# Side-chain recognition between a minibinder and a type 1 fimbrial protein

The target is a bacterial type 1 fimbrial protein, or possibly one domain of it.

Target sequence: MKTDNRWRWLISACCLLLSLTGTKGLAAGDNLHFHGILVDEPCTIHPGDETVELPFGNIPDKNLYAYQRTPSKAFRIRLSECDTSIGKRVTVLFAGDENPFISGALAISPGSQAAGIAVGLENADGSPLAVNQESPQIALNDGLTLLNFQAFVQGEPDALANKTIKRGPFSAIATFHLNYD

Starting minibinder, 69 residues: MKLELNAPYGKYYISSDKLIISRYDDDEKEEIKIDEIAWVDYLDDETASVLVRIGDNIRSFYGYYKILD

The site centers on a helical stretch of the target bearing N63, A66 and Y67, a loop from Q68 to S72, and the strand residues K73 and A74. The binder meets it mainly with three β-strands, the fifth through seventh, while binder Y9 reaches from a loop to target A124 and D125. All structures and effects on binding here are computed by a model, not measured.

## Candidate 1: W39→I/I58→M

Binder W39, on the fifth strand, lies against target N63, Y67, T70 and P71, and binder I58, on the seventh, against target Y67 and R69. I'd call W39→I/I58→M a predicted winner for binding, and it becomes the best design so far.

I39 keeps all those partners except T70, and M58 keeps both. Elsewhere, binder S60 gains packing against target S72, but the binder loses A38's backbone hydrogen bond to target Y67, D41's salt bridge to target K73 and S49's packing against target P71. The contacts do not explain the gain, and neither mutation can take sole credit.

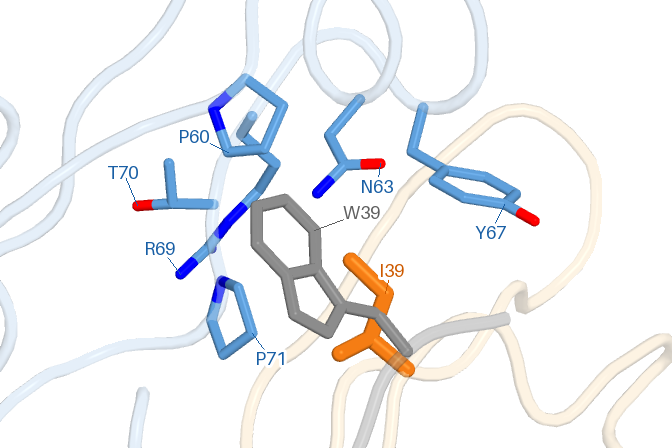
W39→I, with the old side chain in gray, the new one in orange, and target residues including N63, Y67 and P71 in blue. Throughout, dashed lines are the polar contacts of just the one model drawn; the text goes by what most predictions agree on, which may be fewer bonds.

## Candidate 2: Y9→Q/L51→F

Binder Y9 rests on target A124, while binder L51, on the sixth strand, nestles among target Y67, R69, T70 and P71. The Y9→Q/L51→F variant is predicted to bind far worse and is dropped. It has no reliable bound position. A rigid ring may fit poorly in leucine's space, although the loss of tyrosine could also contribute.

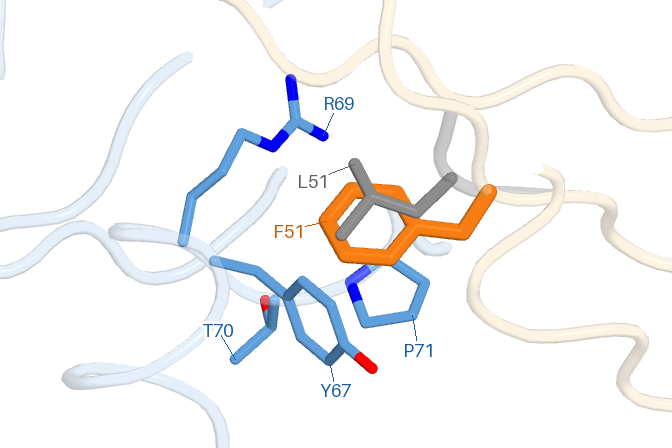
L51→F among target Y67, R69, T70 and P71.

## Candidate 3: E36→D/F61→E

Both binder residues sit on strands at the margin, E36 grazing target Y67 and F61 grazing target D125. The modelled interface after E36→D/F61→E is plausibly far less stable, and the pair is discarded. Such light contacts hardly explain why no dependable complex emerges. Exchanging an aromatic group for a charge may disturb the binder's own fold.

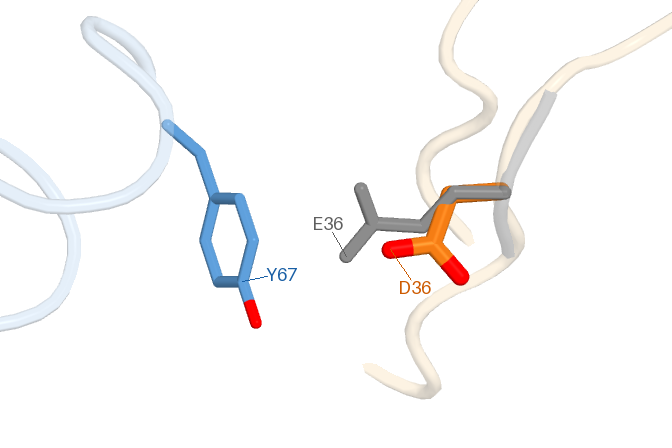
E36→D near target Y67, with the variant laid onto the earlier design's pose.

## Candidate 4: R53→W/M58→S

Binder R53, on the sixth strand, brushes target A66, Y67 and Q68, and binder M58 leans on target Y67 and R69. The R53→W/M58→S variant shows greatly reduced predicted binding and is set aside. Its placement is uncertain. Serine probably cannot cover the surface that methionine does, and tryptophan may crowd the helix, but these effects cannot be separated.

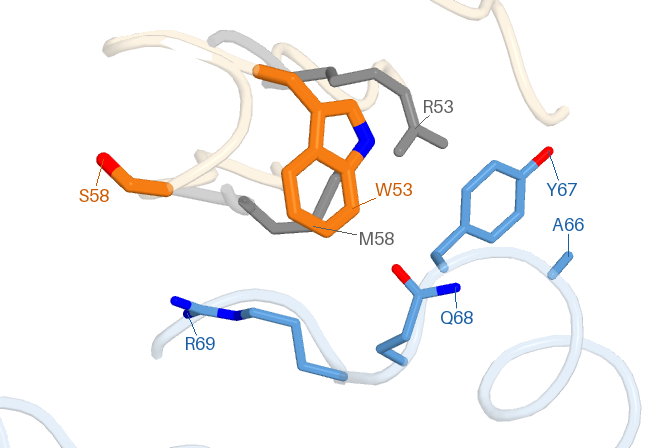
R53→W/M58→S beside target A66, Y67, Q68 and R69.

## Candidate 5: L3→I/A38→L

Binder L3, on the first strand, has no lasting contact with the target, whereas binder A38, on the fifth, sits against target Y67. On the prediction, I'd call L3→I/A38→L a loser by a wide margin, and neither mutation is kept. No trustworthy arrangement is found, perhaps because leucine needs more room than the close approach to the tyrosine allows.

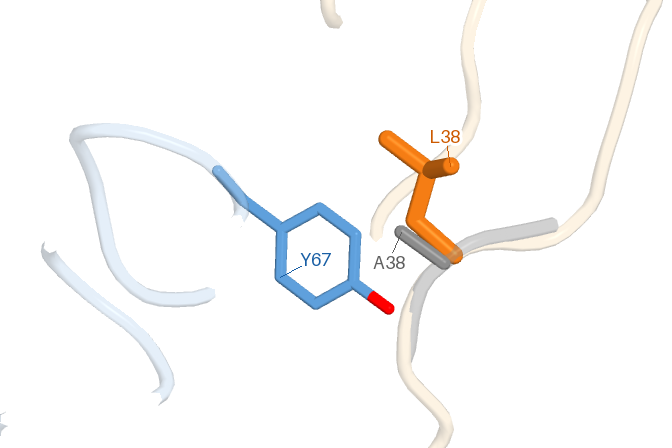
A38→L next to target Y67.

## Candidate 6: I39→P/S60→T

Binder I39 touches target N63, Y67 and P71. Binder S60, on the seventh strand, lies against target S72 and hydrogen-bonds to its backbone. The I39→P/S60→T variant is expected to bind far worse and is rejected.

The model cannot place it with confidence. Proline removes a backbone hydrogen-bond donor and may distort the strand, while threonine adds a methyl group where space may be short.

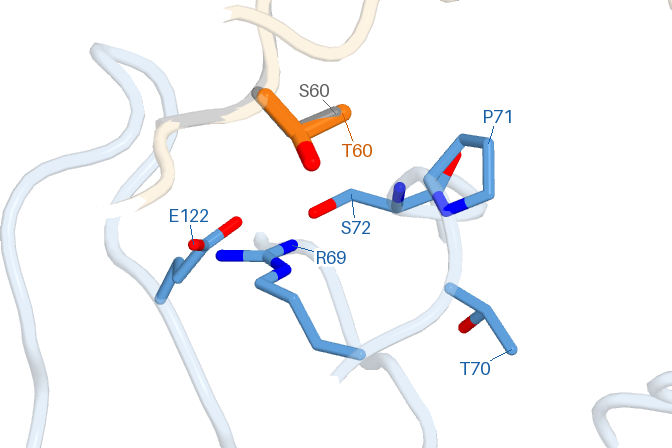
S60→T near target T70, P71 and S72, superimposed on the earlier design's pose.

## Candidate 7: R59→H

Binder R59, on the seventh strand, only skims target R69, D125, G126 and S127. The computed interface after R59→H is plausibly as stable as before, and arginine stays. Histidine makes no persistent contact with the target, which suggests that arginine's charge contributes little despite the nearby aspartate.

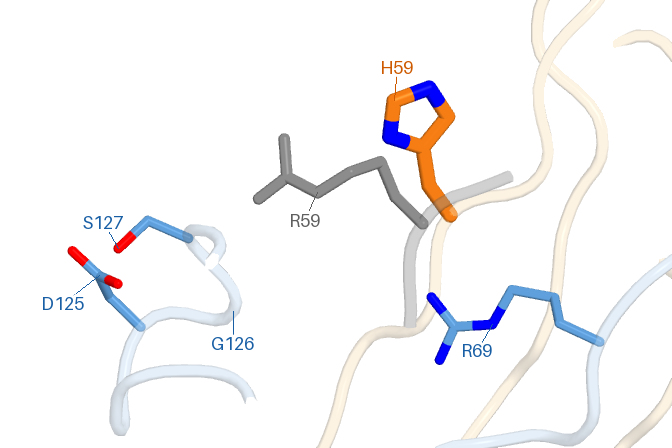
R59→H with target R69, D125, G126 and S127.

## Candidate 8: E36→A/L43→K

On the binder's fifth strand, E36 lightly touches target Y67 and L43 lightly touches target K73. The E36→A/L43→K variant shows reduced binding in the model and is not retained.

A36 has no regular partner, and K43 lies against target K73. Repulsion between the two lysines is a likely cost, though removing the glutamate may matter too.

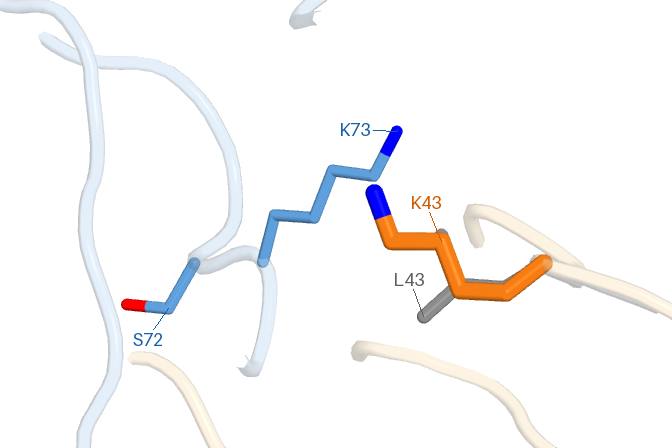
L43→K beside target S72 and K73.

## Candidate 9: M58→I/S60→G

Binder M58 covers target Y67 and R69, and binder S60 hydrogen-bonds to the backbone of target S72. I'd call M58→I/S60→G a heavy loser for predicted binding, and the best design so far stands.

No convincing complex forms in the model. Isoleucine occupies position 58 in the starting interface, so suspicion falls more on glycine, which has no hydroxyl and tends to destabilize strands.

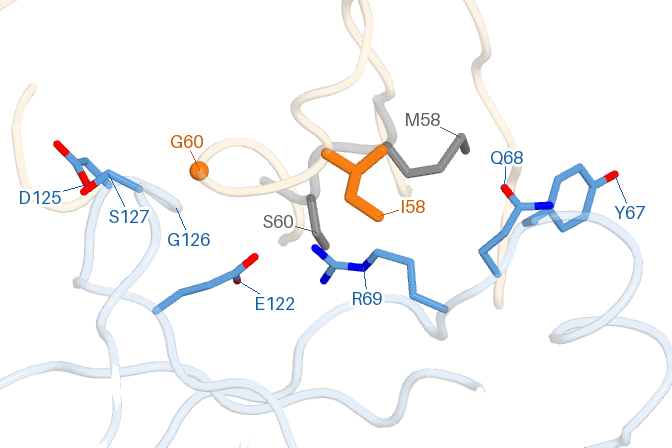
M58→I/S60→G laid onto the earlier design's pose, with target residues including Y67, R69 and D125.

## Candidate 10: I39→L

Binder I39 spans target N63, Y67 and P71, and leucine moves its branch point one carbon outward. The I39→L variant is predicted to bind about as well, so isoleucine remains. Leucine reaches the same partners, suggesting that this patch accepts either shape of medium aliphatic side chain.

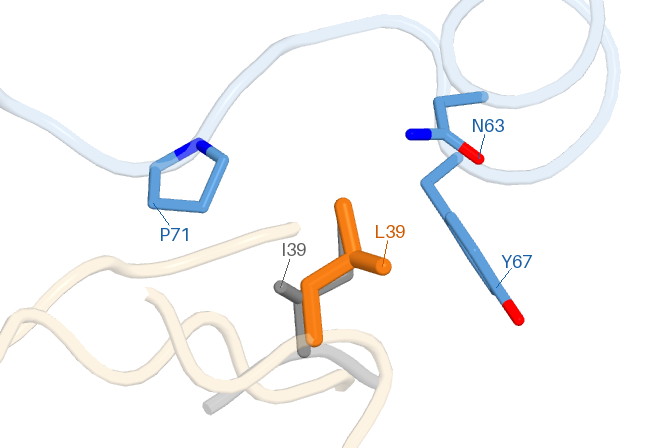
I39→L against target N63, Y67 and P71.

## Candidate 11: A38→V

Binder A38 lies against target Y67, and valine adds two methyl groups. The modelled interface after A38→V is plausibly far less stable, and alanine is kept. The bound geometry is unresolved, but here a single mutation is responsible. Together with the earlier leucine variant, it suggests that there is little room beside the tyrosine.

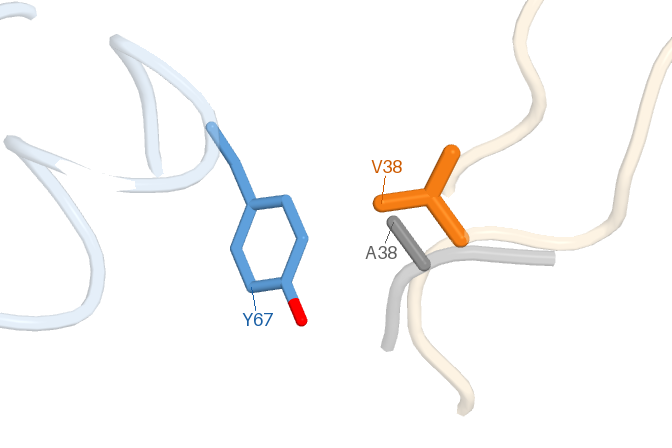
A38→V next to target Y67.

## Candidate 12: L51→I

Binder L51 meets target Y67, R69, T70 and P71 in the middle of the site. The L51→I variant shows sharply reduced computed binding and is dropped.

It finds no reliable position on the target. Because the two isomers match in size and are similarly hydrophobic, shape is the probable cause, a reading consistent with the earlier phenylalanine variant. An exchange that is neutral at binder position 39 is costly here.

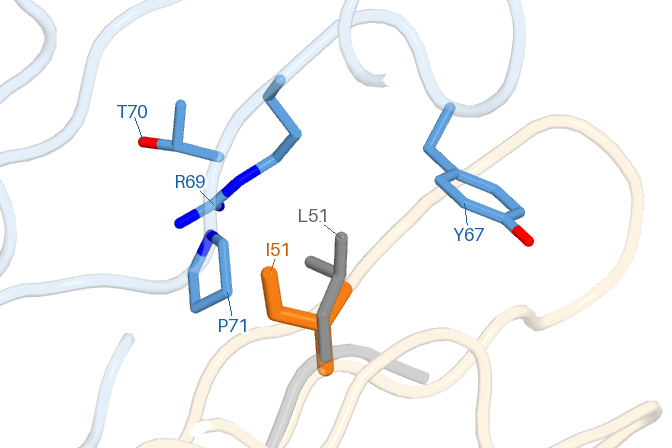
L51→I among target Y67, R69, T70 and P71, overlaid on the earlier design's pose.

## Candidate 13: I39→Y/S60→Y

Binder I39 rests on target N63, Y67 and P71, and binder S60 sits close against target S72. I'd call I39→Y/S60→Y a large predicted loss for binding, and both are discarded.

The new contacts cannot be read with confidence. Position 39 holds tryptophan in the starting design, so bulk there seems less troublesome than a ring in place of the small serine.

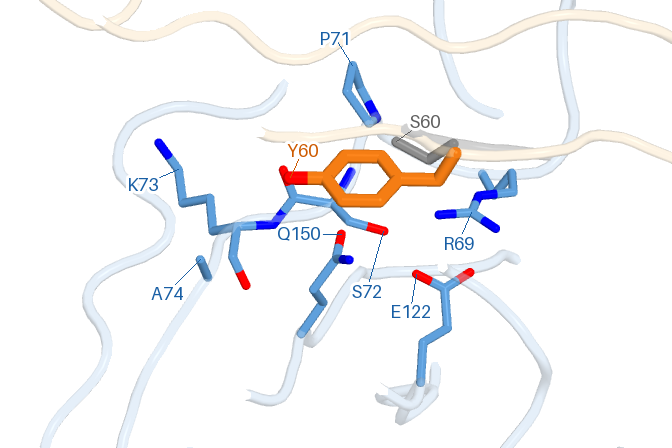
S60→Y near target S72, K73, A74 and Q150, placed on the earlier design's pose.

## Candidate 14: V40→I

Binder V40, on the fifth strand, makes no sustained contact with the target. The V40→I variant is expected to bind about as well, and valine stays. Isoleucine finds no target partner either. Side chains alternate faces along a strand, so this one probably points away while its neighbors I39 and D41 face the site.

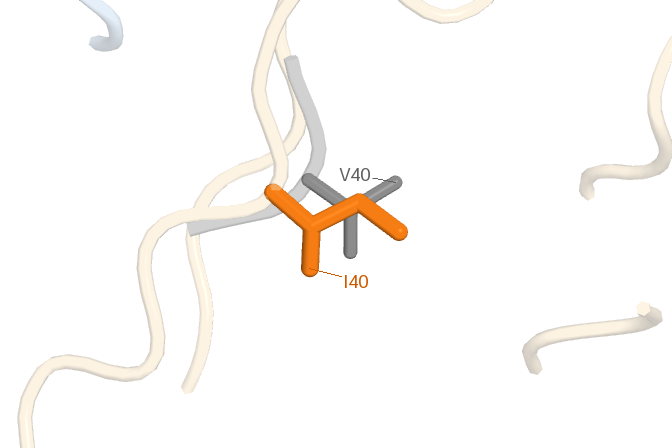
V40→I, with no target residue close enough to be drawn.

## Candidate 15: P8→I

Binder P8, in a loop, just reaches target N148. The computed interface after P8→I is plausibly more stable, and this becomes the best design so far.

I8 settles against target N148, and neighboring binder Y9 gains contact with target D125. The benefit may come from added packing at the rim, from freeing the loop of proline's constraint, or from both.

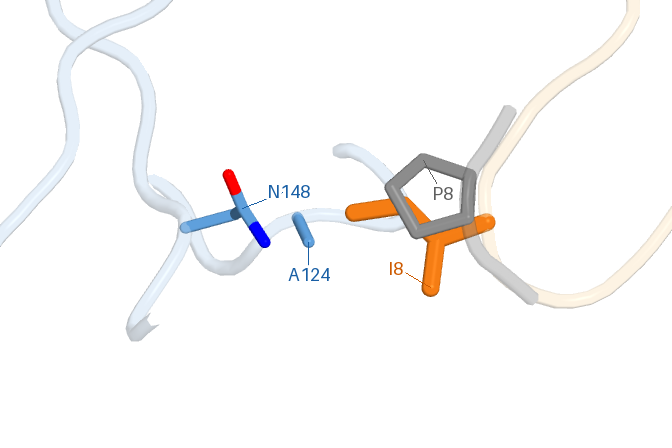
P8→I near target A124 and N148.

## Candidate 16: G10→S/L43→D

Binder G10, on the second strand, has no consistent target contact, and binder L43 now lies against target K73. The G10→S/L43→D variant shows improved predicted binding, and both mutations are carried forward.

D43 forms a salt bridge with target K73, S10 gains no steady partner, and binder Y9 loses its contact with target D125. Charge pairing would explain both this gain and the earlier loss with lysine at position 43. Neither candidate isolates that position, however, and serine may help by steadying its strand.

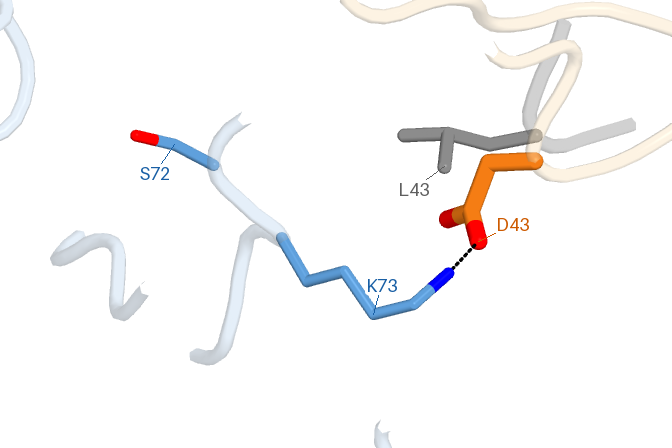
L43→D beside target S72 and K73.

## Candidate 17: I8→L

Binder I8 presses against target N148 from its loop. I'd call I8→L neutral for predicted binding, and isoleucine is retained. Leucine only grazes target A124 and N148 yet fares about as well, so close packing on N148 is unlikely to be the whole advantage over proline.

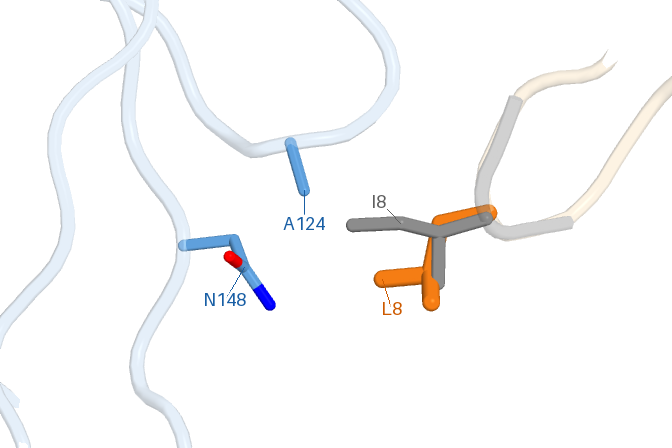
I8→L near target A124 and N148.

## The resulting design

The best design overall is candidate 16, which carries P8→I/G10→S/W39→I/L43→D/I58→M. It is predicted to bind far better than the starting design, and its interface is modelled with confidence.

Final sequence: MKLELNAIYSKYYISSDKLIISRYDDDEKEEIKIDEIAIVDYDDDETASVLVRIGDNMRSFYGYYKILD

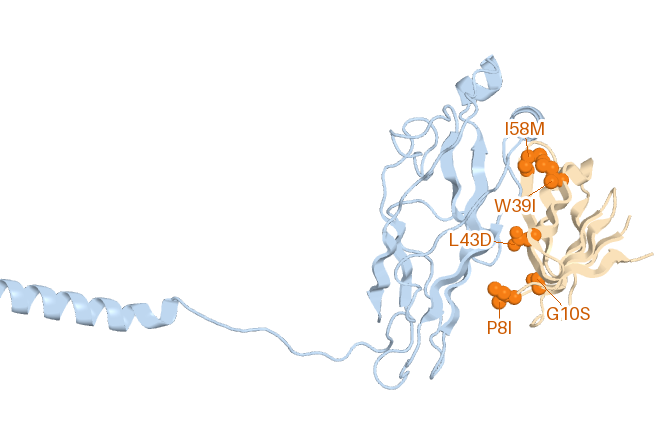
The whole final complex, with the target in pale blue, the binder in pale orange, and side chains that differ from the start as orange spheres.

## What this target wants from a binder

The predictions favor a closely fitted nonpolar surface over target Y67, R69, T70 and P71. On the binder, that means a small alanine at 38, leucine at 51, and either isoleucine or leucine at 39. Methionine serves at 58, though it is never tested alone.

Polar contacts surround this core. Binder S49 and S60 hydrogen-bond to the backbone of target S72, and binder R53 to that of target A66. Acidic side chains are favored opposite target K73, which pairs with both binder D41 and D43 in the final model. At the rim, binder Y62 covers target A74, and isoleucine or leucine suits binder position 8, near target N148.

The predictions argue most directly against enlarging binder A38 or reshaping L51. On the less certain evidence of paired mutations, they also discourage replacing binder S60 or introducing proline at 39, lysine at 43, tryptophan at 53, serine at 58 or glutamate at 61.